Interviewer: The target is Stage III sporulation protein D, from an Acholeplasmataceae bacterium.

Target sequence: MDYDIRLRVLKAAEIFLSDKSTVRGVAKQVDCSKSTVHKDLTERLPLLNQNLFLEVRNLLEYNKSIRHIRGGEATRRKFIRERQEKAE

Starting minibinder sequence: MSRKERFKRLLAEAEALAEQISEALAADDTEAFNSFSNRFKKAMVRLLELMDRKDPEDVQAARALERRYRELRREMKRRERERRRRQ

Co-folded model of the target and the binder:
Amino acid sequence: MDYDIRLRVLKAAEIFLSDKSTVRGVAKQVDCSKSTVHKDLTERLPLLNQNLFLEVRNLLEYNKSIRHIRGGEATRRKFIRERQEKAE
Amino acid sequence: MSRKERFKRLLAEAEALAEQISEALAADDTEAFNSFSNRFKKAMVRLLELMDRKDPEDVQAARALERRYRELRREMKRRERERRRRQ
Repeated sequence: MDYDIRLRVLKAAEIFLSDKSTVRGVAKQVDCSKSTVHKDLTERLPLLNQNLFLEVRNLLEYNKSIRHIRGGEATRRKFIRERQEKAE
Repeated sequence: MSRKERFKRLLAEAEALAEQISEALAADDTEAFNSFSNRFKKAMVRLLELMDRKDPEDVQAARALERRYRELRREMKRRERERRRRQ
């Protein structure tokens, strides 16, 4: 894997994890398409750093889980926690 | 050696490489620019893997250094486009 691609993938992972972001959020910040960022994080990252990939996968699963939650209290609690973590 | 000490050592290495890239750009030395850039990218990849994402100092330092490299690359690309236009 070319080192320009390696750096792009690790930069995307850093932003995604440090800012507790989304694929769309990272894509806007690094000026790449959502599909490029998604491939970088899900297909290219495991080839570079398996431990970082596991962290990215966990955040991706968390992001999916909050989209599937309906109802007031559980959704509200997760939304508040997510904002507090991003403020750190 | 602790993780933080290893990070600081690698950061200093990458910063020295960024300075050498800047000097190569100023000297219009494309071969040196490319050689130092390749070493910088390798150091930067290791730096991003080693950093503590919960430490704002690590995050800020790594992001600032990557931004500096992008600016140096952008300027080199601009000069390459101008050379091609004159030919």

Designer: All structures and rankings here come from computation, and none reflects a measured affinity.

Interviewer: What happens in the first trial, with R53Y/R63K?

Designer: It ranks far lower than the starting design, which remains the running best. The binder's Arg53, in a loop, lies against the target's Leu17 and forms a salt bridge with Glu55. Its Arg63, on helix 3, pairs with the target's Glu14 and Asp19. Tyrosine lacks the charge, and lysine may bridge acids less well than arginine's broad tip, but the variant has no reliable pose in which to check either idea.

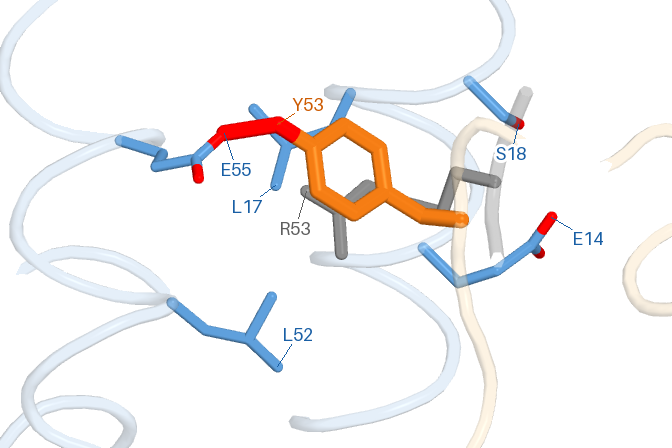
R53Y near the target's Glu14, Leu17 and Glu55, with the old side chain gray, the new one orange and target residues blue. Dashes in these pictures mark polar contacts in a single prediction; the text goes by what most predictions agree on, which may be fewer bonds.

Interviewer: How about L48Y/M51H?

Designer: That pair ranks lower. On binder helix 2, Leu48 rests against the target's Leu10 and Glu14, and tyrosine extends that reach to Leu7 and Lys11. In the binder's loop, Met51 leans on the target's Glu14, which histidine only grazes. Either the ring fits poorly or the methionine is missed, so touching more of the target is no guarantee of improvement.

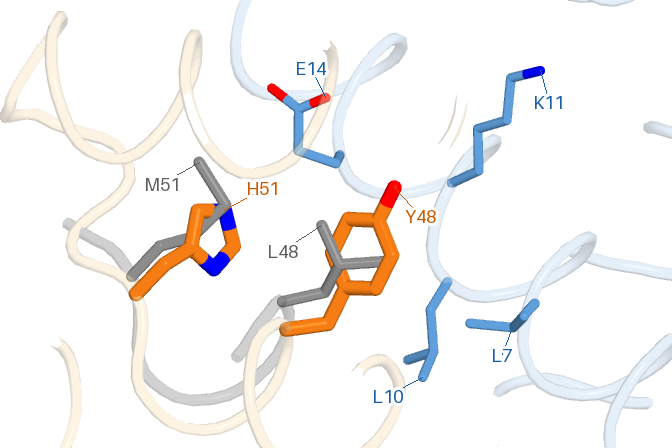
L48Y/M51H beside the target's Leu7, Leu10, Lys11 and Glu14.

Interviewer: And L48D/E49T/R63K?

Designer: This also ranks lower. The binder adopts a different pose, with its Asp48 hydrogen-bonding to the target's Ser65 and His68, and its Lys63 against the target's Ile69 and Arg70. Binder Glu49 originally touches the target's Leu10 and hydrogen-bonds to Asn49, whereas threonine finds no lasting partner. Placing an acid beside the target's Leu10 and Glu14 plausibly disfavors the original site.

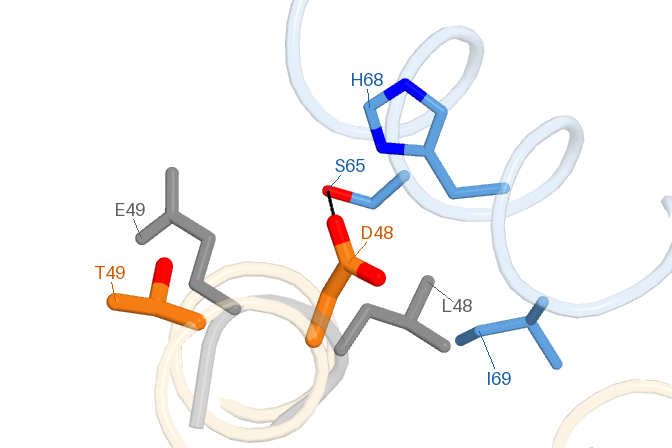
L48D/E49T with the target's Ser65, His68 and Ile69, the two designs superimposed.

Interviewer: What does K41R/R73E do?

Designer: It ranks far lower. The binder's Lys41, on helix 2, and Arg73, on helix 3, both form salt bridges with the target's Asp4, and Lys41 also contacts Tyr3. The variant docks differently, with Arg41 on the target's Tyr62 and Glu73 just brushing the target's Lys20. Reversing a charge that faces Asp4 is a likely cost, though the substitutions aren't separated.

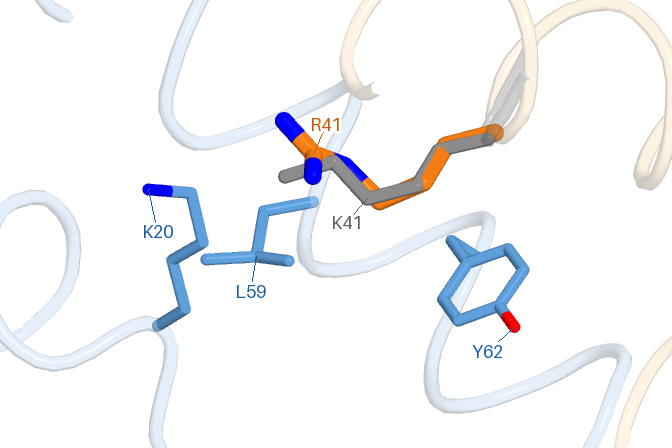
K41R with the target's Lys20, Leu59 and Tyr62, the two designs superimposed.

Interviewer: Where does V45Y/R53A/V59M land?

Designer: It ranks far below the running best and yields no dependable pose. The binder's Val45, on helix 2, nestles among the target's Tyr3, Arg6, Leu7 and Leu10, where tyrosine may be too large. Alanine gives up Arg53's reach to the target's Leu17 and Glu55. Binder Val59, on helix 3, only skims the target's Glu14 and Ser18, so methionine's effect is hard to judge.

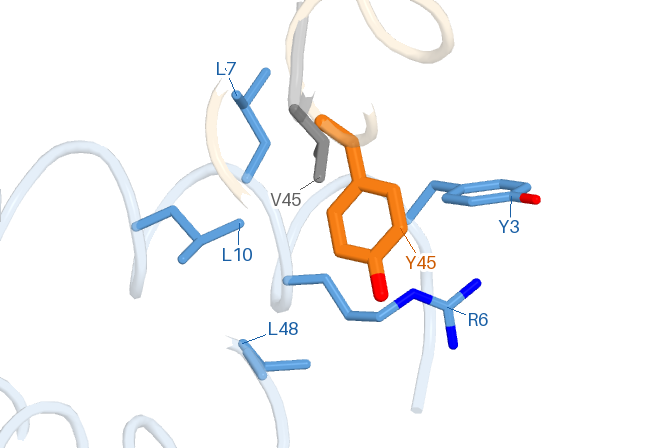
V45Y among the target's Tyr3, Arg6, Leu7, Leu10 and Leu48.

Interviewer: What about K42A/E49Q/R70K?

Designer: The design ranks far lower, with its placement uncertain. Alanine removes the long side chain that binder Lys42 lays against the target's Tyr3. Glutamine at binder position 49 could in principle still hydrogen-bond to the target's Asn49. Binder Arg70, on helix 3, sits near the target's Lys11, and lysine keeps that like-charge pairing. These contacts don't readily explain so large a drop.

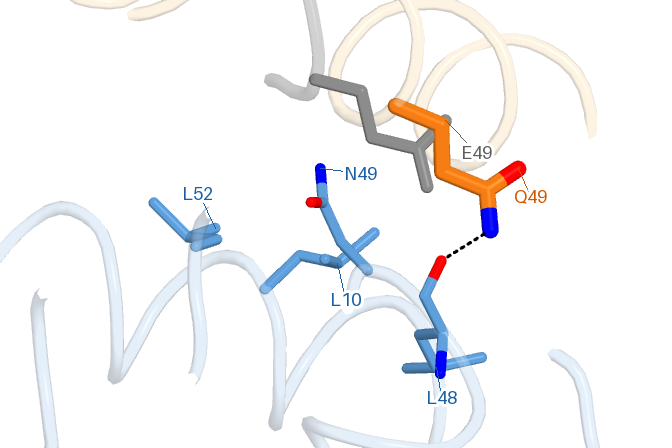
E49Q near the target's Leu10, Leu48, Asn49 and Leu52.

Interviewer: How does K41M/R53K/R63S fare?

Designer: Far lower is where it ranks. The binder relocates, putting its Met41 against the target's Leu59 and Tyr62. Its Lys53 holds no steady contact, and its Ser63 hardly meets the target's Ile69. The old salt bridges from these positions to the target's Asp4, Glu55, Glu14 and Asp19 are gone, which may leave too little to specify the original site.

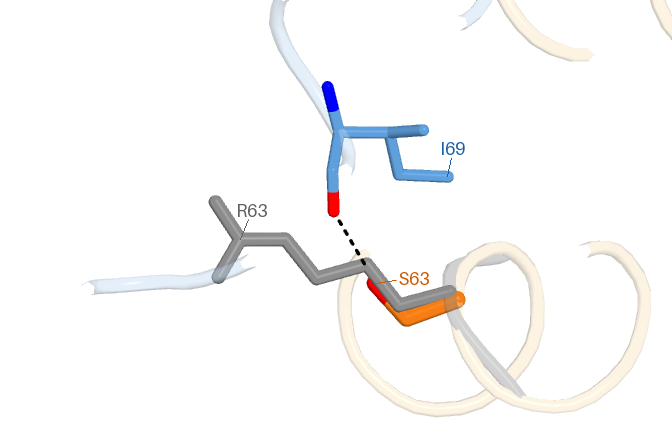
R63S with the target's Ile69, the two designs superimposed.

Interviewer: What comes of S37G/R53H?

Designer: It ranks higher and becomes the running best. The binder's His53 gives up arginine's salt bridge with the target's Glu55, but settles against Glu14, Leu17 and Leu52 and hydrogen-bonds to Ser18. Binder Val59 now meets that serine too, while binder Arg73 loses its bridge to the target's Asp4. A compact ring with polar nitrogens seems to suit this partly hydrophobic, partly polar patch. Position 37, on binder helix 2, has no steady target contact before or after, though an indirect contribution from glycine remains possible.

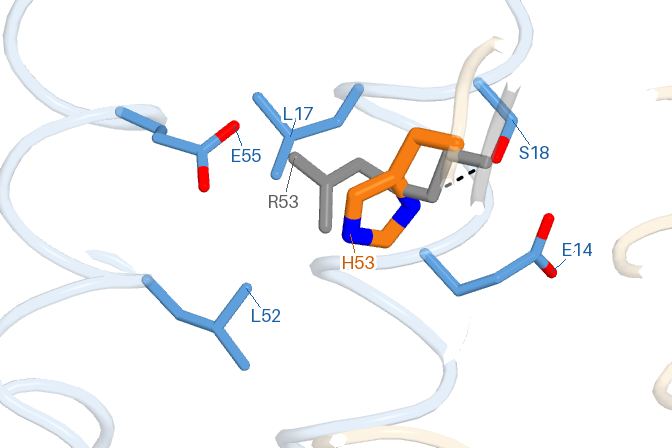
R53H among the target's Glu14, Leu17, Ser18, Leu52 and Glu55.

Interviewer: Building on that, what about K41L/M44L?

Designer: This ranks far lower than the new running best, and no trustworthy pose emerges. On binder helix 2, leucine removes Lys41's salt bridge with the target's Asp4, and a branched side chain replaces the flexible Met44 against the target's Leu7. With Arg73's bridge already gone, losing this one might leave that end of the binder poorly anchored.

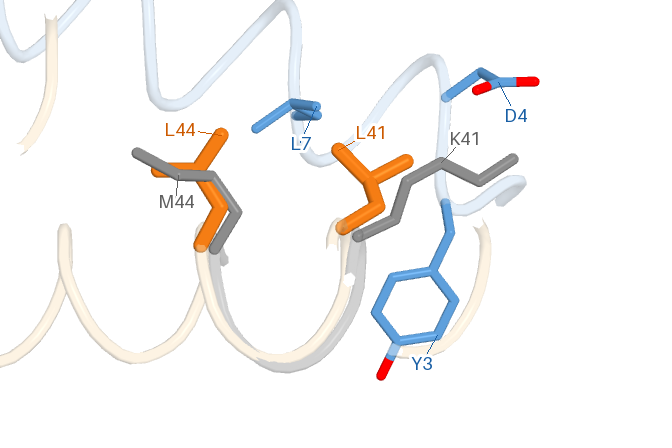
K41L/M44L near the target's Tyr3, Asp4 and Leu7, the two designs superimposed.

Interviewer: And K41W/E49M?

Designer: Again the variant ranks far lower, without a convincing pose. Tryptophan cannot reproduce binder Lys41's salt bridge with the target's Asp4. Methionine might suit the target's Leu10, but is a poor replacement for binder Glu49's hydrogen bond to the target's Asn49. Either loss could matter.

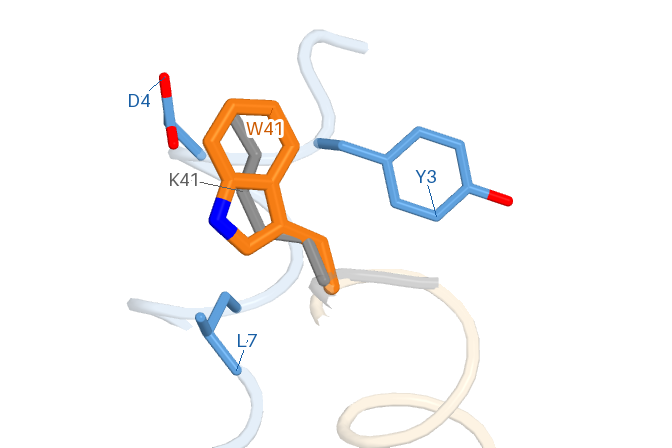
K41W near the target's Tyr3, Asp4 and Leu7, the two designs superimposed.

Interviewer: What is the result for V45F/E49D/V59H?

Designer: It ranks far lower, and the prediction cannot place it reliably. Phenylalanine may crowd binder Val45's spot by the target's Leu7 and Leu10. Aspartate keeps binder Glu49's charge but may fall short of the target's Asn49, and histidine adds bulk where binder Val59 meets the target's Ser18. No single cause can be picked out.

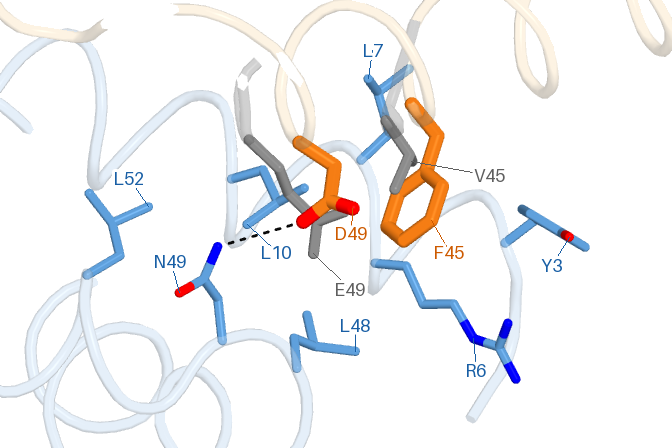
V45F/E49D near the target's Tyr3, Arg6, Leu7, Leu10 and Asn49.

Interviewer: How does K41L/V59I compare?

Designer: The pair ranks far below the running best. In an altered pose, the binder's Leu41 lies on the target's Leu59 and Tyr62, abandoning Asp4. Its Ile59 leaves the target's Ser18 and only grazes Arg76. Swapping a charge for a hydrophobic side chain may let that other surface compete for the binder.

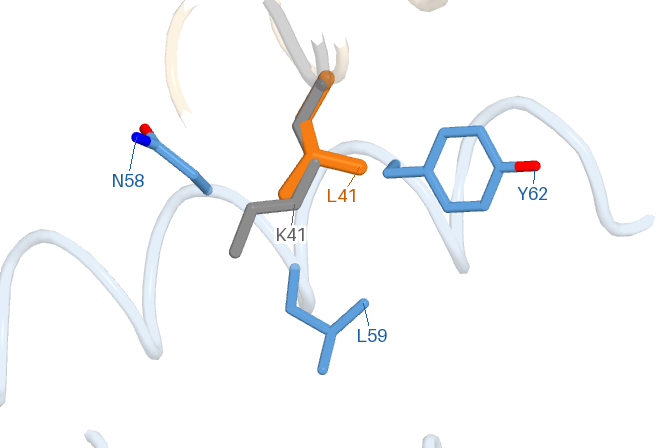
K41L with the target's Asn58, Leu59 and Tyr62, the two designs superimposed.

Interviewer: What happens with H53S/R70D?

Designer: That ranks far lower. The binder's Asp70 does turn a like-charge pairing with the target's Lys11 into a salt bridge. However, binder Glu66 loses its own bridge to Lys11 and ends up near the target's acidic Glu14, and binder Met44 leaves the target's Leu7. Binder Ser53 keeps a hydrogen bond to the target's Ser18, through backbone, but loses histidine's contacts with Glu14, Leu17 and Leu52. These losses apparently outweigh the new charge pair.

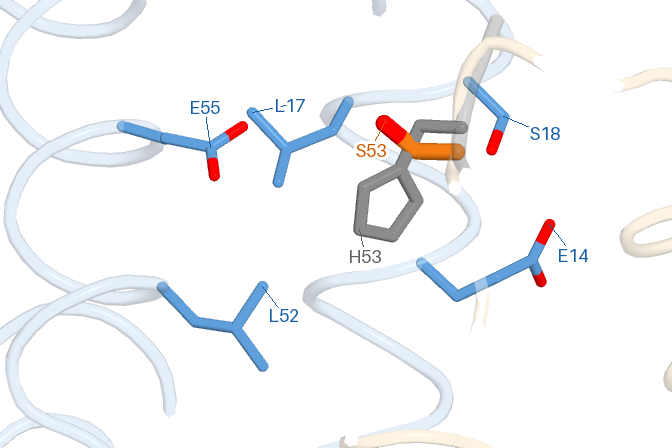
H53S near the target's Glu14, Leu17, Ser18, Leu52 and Glu55.

Interviewer: And V45K/E49M?

Designer: It ranks far lower and gives no credible pose. Lysine at binder position 45 would bring a positive charge beside the target's Leu7, Leu10 and Arg6, probably a poor match for all of them. Methionine again removes the carboxylate that binder Glu49 offers the target's Asn49.

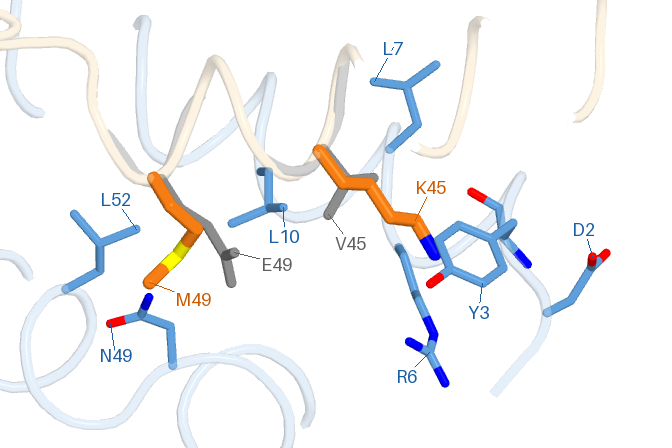
V45K/E49M near the target's Tyr3, Arg6, Leu7, Leu10 and Asn49, the two designs superimposed.

Interviewer: What about K41L/E66I/R70E?

Designer: This combination ranks higher and takes over as the running best. The binder's Leu41 trades the salt bridge with the target's Asp4 for close contact with Tyr3, Arg6 and Leu7. On helix 3, its Glu70 lies along the target's Leu7 and Lys11 and pairs with that lysine. Its Ile66 gives up glutamate's bridge to Lys11 but rests against both Lys11 and the target's Glu14.

The pose shifts as well. Binder Asn34 gains a backbone hydrogen bond to the target's Tyr3, and binder Asn38 touches that ring and hydrogen-bonds to the target's Arg6. The binder's Lys42 and Val45 let go of Tyr3, and its Met44 leaves Leu7.

K41L ranks far lower in its earlier pairings, so its value seems to depend on context. Moving the acid from binder position 66 to 70 may satisfy the target's Lys11 without approaching Glu14, but no substitution earns the credit alone.

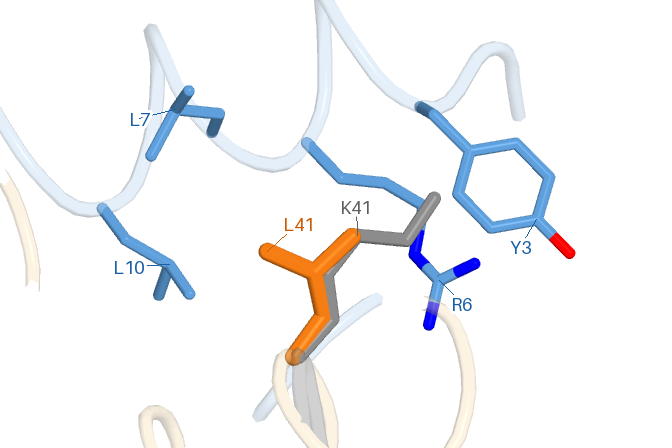
K41L with the target's Tyr3, Arg6, Leu7 and Leu10, the two designs superimposed.

Interviewer: How does E49H/Y69K/K77M do?

Designer: It ranks far lower. In the running best, binder Glu49 hydrogen-bonds to the target's Asn49 and Asn51. On helix 3, binder Tyr69 covers the target's Leu7 and binder Lys77 pairs with the target's Asp4. The variant sits elsewhere, with its Lys69 on the target's Tyr62, and its His49 and Met77 only brushing the target's Ser65 and Asp19, respectively. Losing polar and hydrophobic anchors together probably undoes the pose.

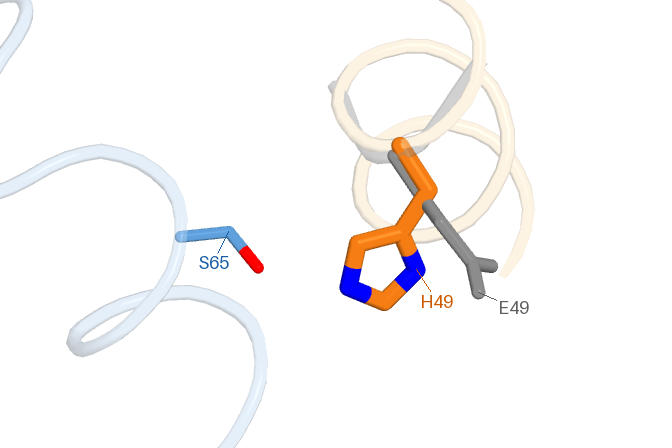
E49H with the target's Ser65, the two designs superimposed.

Interviewer: Which design is best overall?

Designer: The one carrying S37G/K41L/R53H/E66I/R70E. It ranks far higher than the start, and its interface is predicted with confidence.

Final sequence: MSRKERFKRLLAEAEALAEQISEALAADDTEAFNSFGNRFLKAMVRLLELMDHKDPEDVQAARALIRRYEELRREMKRRERERRRRQ

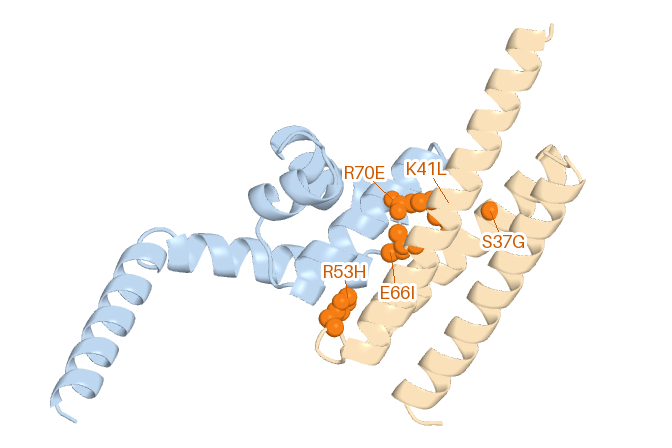
The whole final complex, with the target pale blue, the binder pale orange and side chains that differ from the start as orange spheres.

Interviewer: So what does this target want from a binder?

Designer: The predictions favor hydrophobic cover for the target's helical stretch around Tyr3, Leu7 and Leu10, supplied by the binder's Leu41, Val45, Leu48 and Tyr69, with Ile66 lying across the target's Lys11 and Glu14. Around that, they favor complementary charges: binder Arg73, whose bridge is back in the final design, and Lys77 for the target's Asp4, binder Glu70 for Lys11, and binder Arg63 for Glu14 and Asp19. Hydrogen bonds complete the edges, from binder Asn34 and Asn38 to the target's Tyr3 and Arg6, binder Glu49 to Asn49 and Asn51, and binder His53 to Ser18.

They disfavor aromatic or charged replacements at binder positions 45 and 48, replacing Glu49 or Arg63, and shrinking His53 to serine. Leucine at 41 is favored only alongside Ile66 and Glu70. Every trial bundles substitutions, so these preferences are inferences from combinations.